# Nanobody design against ThiS

The target was the sulfur carrier protein ThiS from Victivallis vadensis.

Target sequence: MKINFNENEYETEAGTTLAAFLAAQKVNTARLILEYNGEVLDPAAELSGIVLNEGDRINAFSLVAGG

Starting nanobody, numbered sequentially along the chain: QVQLVESGGGLVQAGDSLRLSCAASGRILDNYAMAWFRQAPGKEREFVAAILWSEDGTYYADSVRGRFTISKDNAKNTVNLRMNSLKSEDTAIYYCAALALIGEDSPPGGNPKNYWGQGTQVTVSS

This is the structural model for those sequences.
């Protein structure tokens, strides 16, 4: 199935969760702003419980503390 | 409870600069980022810029990198967006947000809630 991640198209297997997808993309999760289909998620979201669908949009913005 | 109020929007010409401010009423916790989003007519809301509230760290959308600068004043409980070299495609309602960050350091307790302002209109004429 096709999904949009940070404005790029990706193919992934049916049944893939949002957590598994982010892990596969090696997203830095230390300080993350995560948008899923227009909704900015908060820490209460269970990312392993969100199953991706055809055409889903994911934007992930990792804020790295300055150093 | 946090309430966010944006100000500084207006009508400007392409190439102009504009400064938006966001005033927060209430305490913003350490594991938050302040952010700006925008929504043009007929389009979905899009990310513009973010800044860590209690640490150094910023992030910009590619479309604004090098033209916009996000800054904060923790003592005044405000965040600002300086917009230089404005273009007609920057026309949108700009929203301030206080976002609870997802991460390994997120406390399991507490009340992690995102807060949104009501928006301020920026119009850039050609």
């Amino acid at each position: 199935m096709k999904i949009n991640f940070n404005e790029n198209e990706y193919e992934t297997e049916a049944g893939t969760t949002l957590a598994a997808f982010l892990a596969a993309q090696k997203v830095n999760t230390a300080r993350l702003i995560l948008e899923y289909n227009g909704e900015v998620l908060d820490p209460a979201a269970e990312l392993s419980g969100i199953v991706l669908n055809e055409g889903d949009r994911i934007n992930a913005f990792s804020l790295v503390a300055g150093g | 409870q946090v309430q966010l109020v944006e100000s500084g929007g207006g009508l400007v010409q392409a190439g102009d600069s504009l400064r938006l401010s966001c005033a927060a009423s209430g305490r913003i916790l350490d594991n938050y980022a302040m952010a700006w989003f925008r929504q043009a007519p007929g389009k979905e809301r899009e990310f513009v810029a973010a800044i860590l509230w209690s640490e150094d760290g910023t992030y910009y959308a590619d479309s604004v990198r090098g033209r916009f600068t996000i800054s904060k004043d923790n003592a005044k409980n405000t965040v600002n967006l300086r917009m230089n070299s404005l273009k007609s495609e920057d026309t949108a309602i700009y929203y301030c947000a206080a976002l609870a960050l997802i991460g390994e350091d997120s406390p399991p307790g507490g009340n992690p809630k995102n807060y949104w302002g009501q928006g301020t209109q920026v119009t850039v004429s050609s």

All structures and binding effects here are model predictions, not experimental findings.

## CDR3 and neighbouring CDR2 positions

The binder substitutions L101M and I102L reduced predicted affinity. In the starting design, CDR3 residue L101 lay against target R31 and I33, while I102 made a backbone hydrogen bond with target L32 and touched L32, L34, L41, D42 and P43. The variant had no reliable pose, suggesting that shape mattered here as well as hydrophobicity.

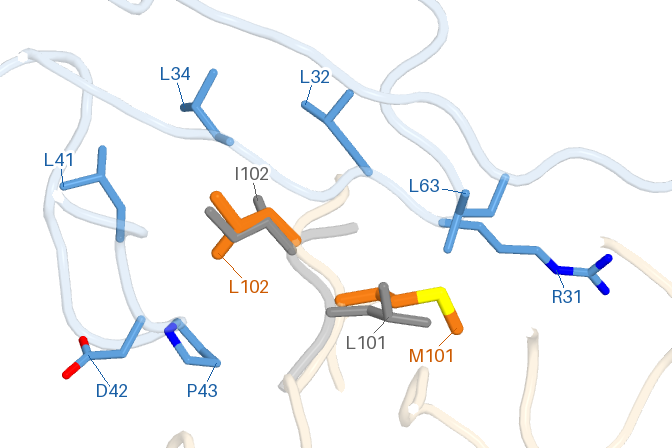
L101M and I102L near target R31, L32 and L34, with old side chains gray, new ones orange and target residues blue. Only one of the repeated predictions is pictured each time, with dashes for its possible hydrogen bonds; the text counts only contacts that most of the models share.

When L99K and N114W were applied in CDR3, modelled binding weakened sharply. Binder L99 had covered target I33 and V40, and N114 had hydrogen-bonded to the V40 backbone. No dependable pose emerged; a charge on a nonpolar patch or the loss of a compact polar group could have been responsible.

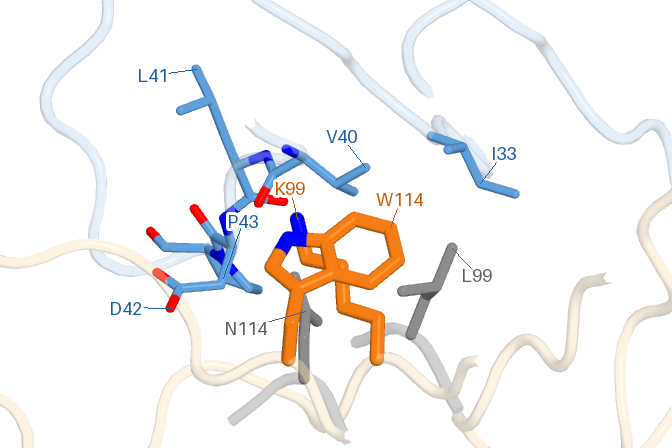
L99K and N114W laid onto the parent's pose, near target I33 and V40.

Once A50I and L99F were in the sequence, predicted affinity was much lower. Binder A50, in CDR2, had only grazed target I33 and L63. Enlarging both it and L99 may have crowded I33, but the complex was too uncertain to tell.

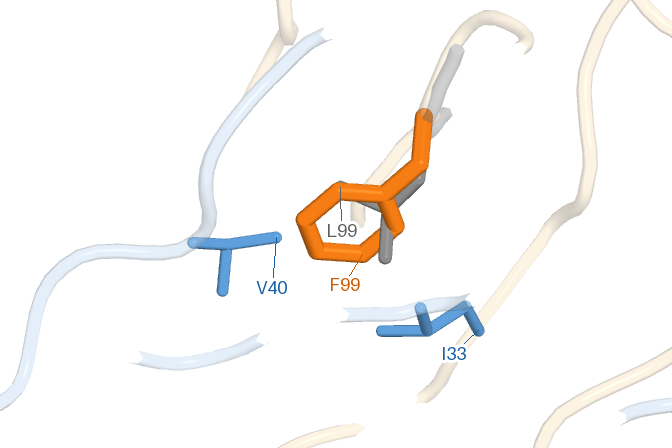
L99F laid onto the parent's pose, near target I33 and V40.

The predicted interaction between the target and the A100L variant suffered. The methyl group of binder A100 had rested on target P43, and with leucine the binder could not be placed confidently. This single mutation suggested that the spot suited a small side chain.

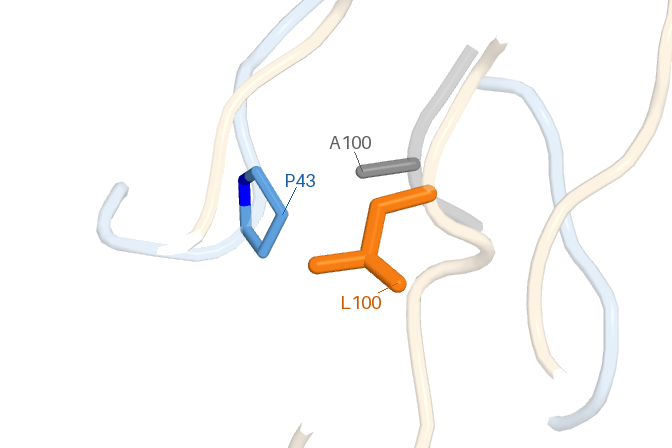
A100L beside target P43.

Variant Y59F/A100F was predicted to be affinity-lowering. Binder Y59, in CDR2, had leaned on target F61. The pose became unreliable, which fitted the earlier result with bulk at position 100, although removing the tyrosine hydroxyl may also have contributed.

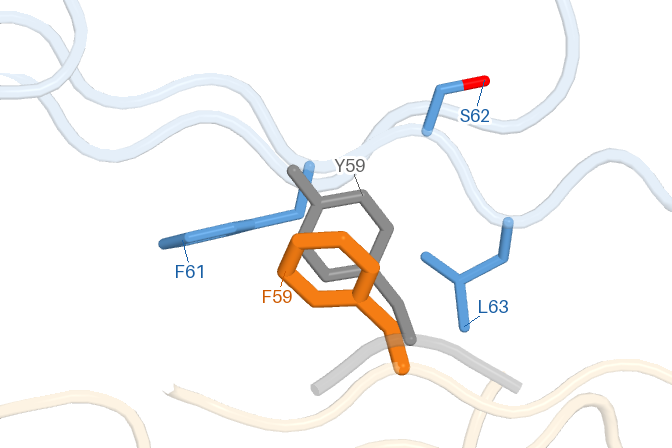
Y59F near target F61, S62 and L63.

## The C-terminal tail and the V40 patch

The CDR2 substitutions G57I and T58I enhanced predicted affinity. Binder G57 had only brushed target L63, whereas I57 lay along L63, V64 and A65. Binder position 58 went from no stable contact to a light touch on L63. Covering the target's nonpolar tail probably outweighed the loss of a backbone hydrogen bond between binder E104 and target T29. Both mutations entered the parent sequence.

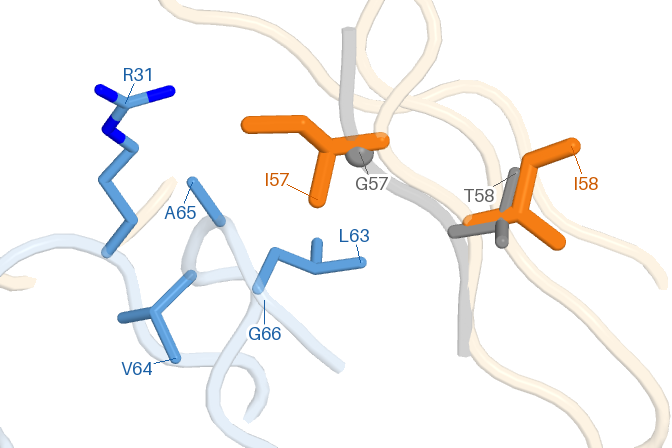
G57I and T58I near target R31, L63, V64 and A65.

When L99V was applied, modelled binding strengthened. Leucine had reached target I33 and V40, while valine kept only I33, so the contacts did not explain the gain. The shorter, β-branched side chain may have fitted the base of CDR3 better. V99 was carried forward.

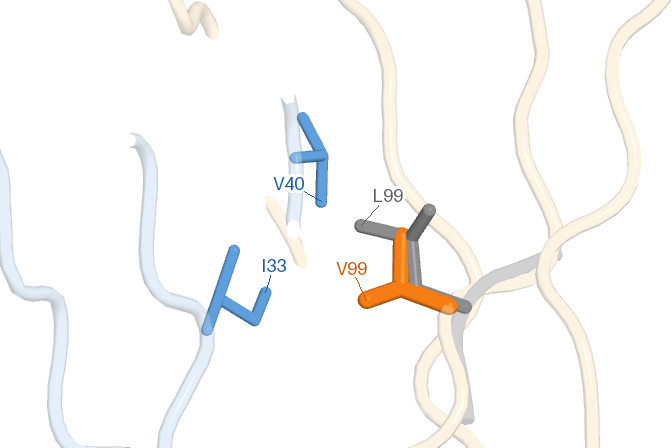
L99V beside target I33 and V40.

Once G103N and N114K were in the sequence, predicted affinity was far lower. Binder G103 had skimmed target T29 and A30, and N114 in this parent had hydrogen-bonded to the backbones of target V40 and L41. No credible pose remained. Lysine may have been too long for those bonds, or the loop may have needed glycine's flexibility.

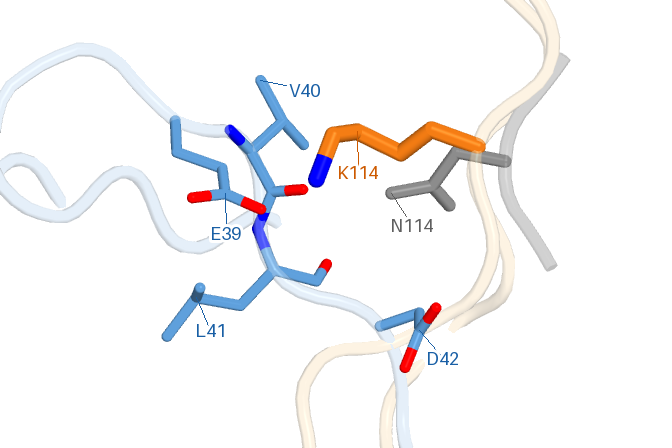
N114K laid onto the parent's pose, near target V40, L41 and D42.

The predicted interaction between the target and the I51V variant was essentially unaffected. Binder I51, in CDR2, had made no lasting target contact, and valine only grazed target L63, consistent with a peripheral role. The parent sequence kept isoleucine.

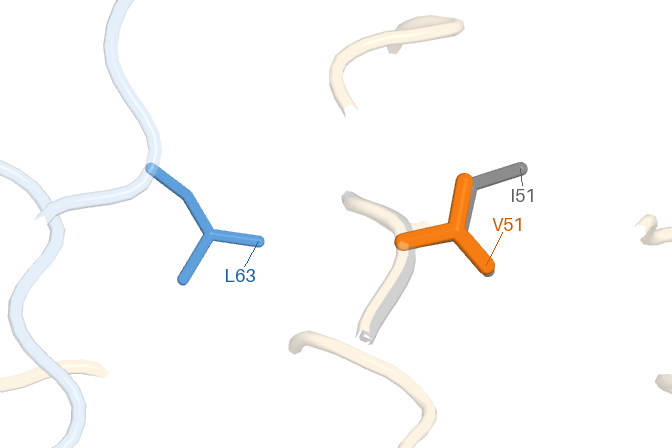
I51V near target L63.

Variant A33V/N114Y was predicted to be strongly affinity-lowering. Binder A33, in CDR1, had sat at the fringe of target I33 and L63. Valine added bulk there, while tyrosine removed the amide that had bonded to the target's V40 and L41 backbone. With no trustworthy pose, their effects could not be separated.

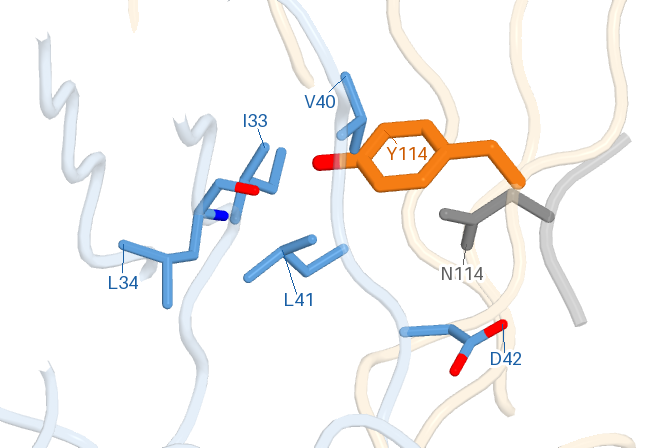
N114Y laid onto the parent's pose, near target V40, L41 and D42.

## Around target R31, P43 and L63

The substitutions L52I and P112T reduced predicted affinity. In CDR2, I52 kept leucine's contact with target R31 and added L63. In CDR3, P112 had nestled against target P43, but threonine only brushed D42 and P43. Binder E104 regained its backbone bond to target T29, while binder A50 lost the L63 packing it had in this parent. Looser packing and the loss of proline's rigidity may have outweighed the gains.

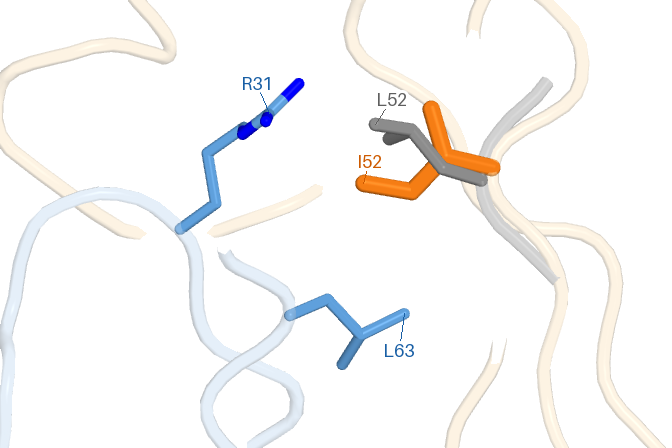
L52I beside target R31 and L63.

When V99L and N114W were applied, modelled binding weakened greatly and no reliable pose was found. Reverting binder V99, which touched target I33, merely restored an earlier parent that had docked well. The collapse therefore pointed to tryptophan, which presumably could not reproduce N114's bonds to the target backbone.

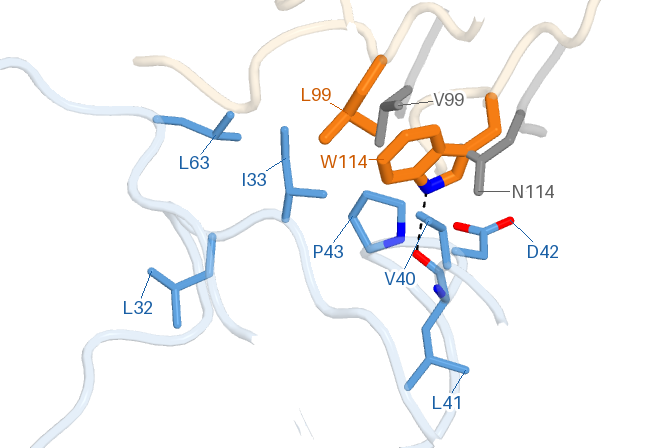
V99L and N114W near target I33, V40 and L41.

Once Y59W and L101Y were in the sequence, predicted affinity was much lower. Binder Y59 had contacted target F61, and L101 had sat among target R31, I33 and L63. The larger rings may have overfilled these sites, though the pose was too uncertain to show it.

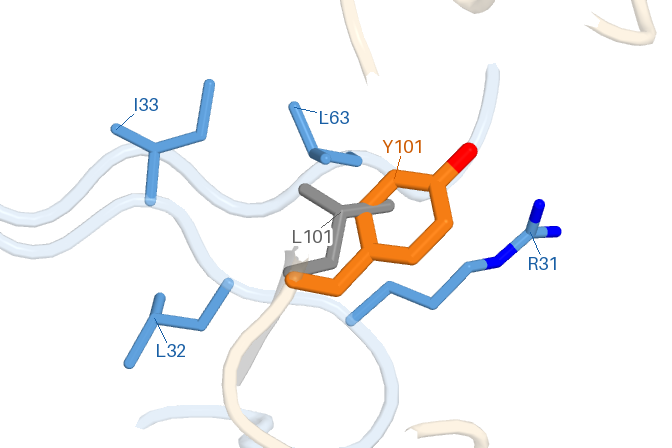
L101Y near target R31, I33 and L63.

The predicted interaction between the target and the L52D/A100G variant suffered badly. Aspartate might have paired with target R31, which binder L52 had touched, but no convincing pose formed. Burying a charge could have been costly, as could removing the binder's methyl group from target P43.

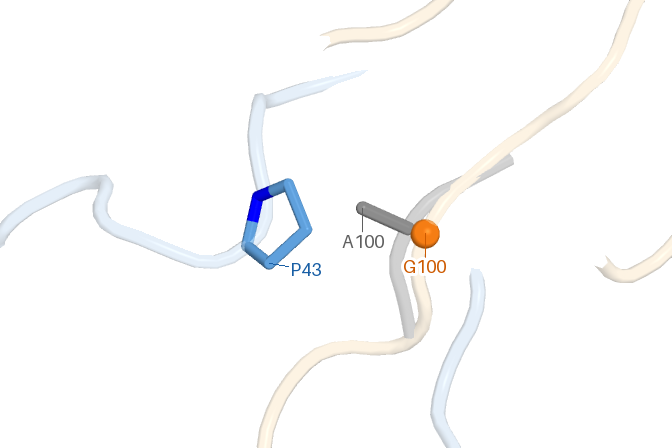
A100G beside target P43.

Variant A100Y/I102M was predicted to be strongly affinity-lowering. Binder Y100 still rested on target P43. M102 kept the backbone bond and packing with target L32, adding a backbone bond to R31 and a contact with L47, but gave up isoleucine's contacts with L34, L41 and D42. Binder L52 gained target L63, while N114 lost its bond to target V40. The larger residues probably unsettled CDR3.

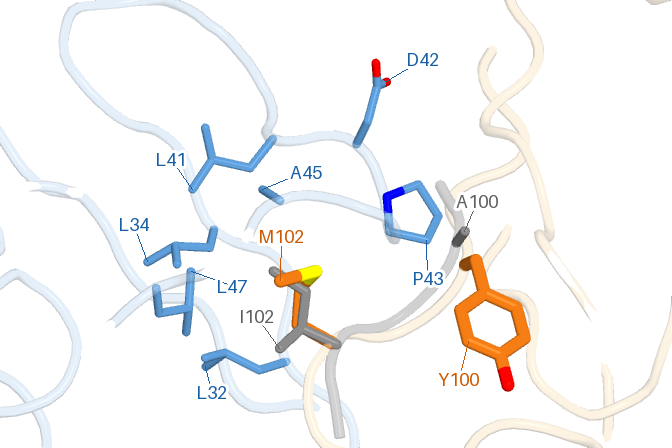
A100Y and I102M near target L32, L34, P43 and L47.

The CDR2 substitutions L52H and Y59A enhanced predicted affinity. H52 only grazed target R31 and L63, where leucine had pressed on R31, and A59 met target L63 in place of tyrosine's partner, F61. Binder I57 gained target R31, while I58 formed a backbone hydrogen bond with target V64 and touched G67. Binder A50 lost its packing on target L63, and I102 its contact with D42. Removing the tyrosine ring may have let the tail settle against CDR2, although neither mutation was tested alone. Both were kept.

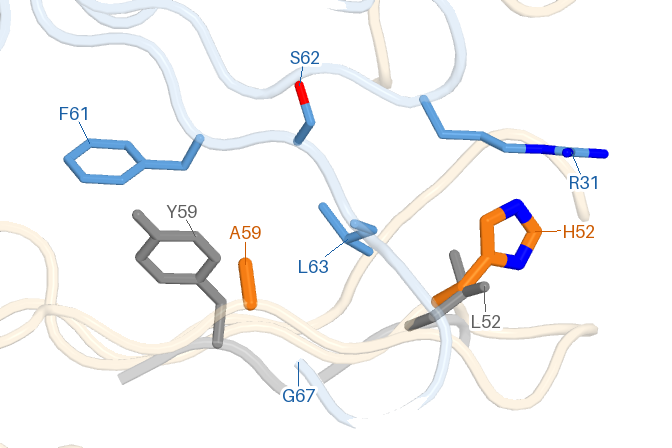
L52H and Y59A near target R31, F61, L63 and G67.

## The whole interface

The best design carried L52H, G57I, T58I, Y59A and L99V. It was predicted to bind far better than the start, with a confidently modelled interface.

Final sequence: QVQLVESGGGLVQAGDSLRLSCAASGRILDNYAMAWFRQAPGKEREFVAAIHWSEDIIAYADSVRGRFTISKDNAKNTVNLRMNSLKSEDTAIYYCAAVALIGEDSPPGGNPKNYWGQGTQVTVSS

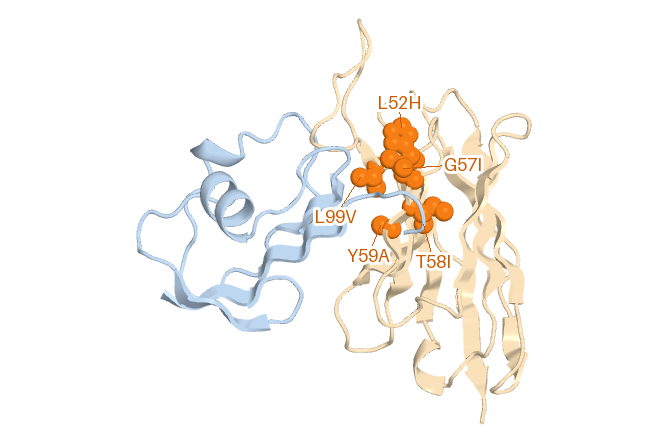
The final complex, with the target pale blue, the binder pale orange and side chains differing from the start as orange spheres.

The predictions favored aliphatic CDR3 side chains of closely matched size: V99 on target I33 and V40, A100 on P43, L101 among R31, I33 and L63, and I102 against L32, L34 and L41, with backbone bonds to R31 and L32. They also favored keeping binder P112 on target P43 and the compact amide of N114 at the V40 backbone.

Along the target's L63–G67 tail, they favored isoleucines at binder positions 57 and 58, and alanine at 59 together with histidine at 52. Acidic binder residues met the target's arginines, E55 and E104 pairing with R31 and E44 with R57. The unmutated framework added aromatic packing, F37 and W116 on target V40 and F47 on target F61, while binder R45 and R65 bonded to the backbones of target G38 and G67.

The predictions argued against enlarging binder A100, replacing N114, or introducing aromatics or charge at positions 99–101, although much of that evidence came from paired mutations.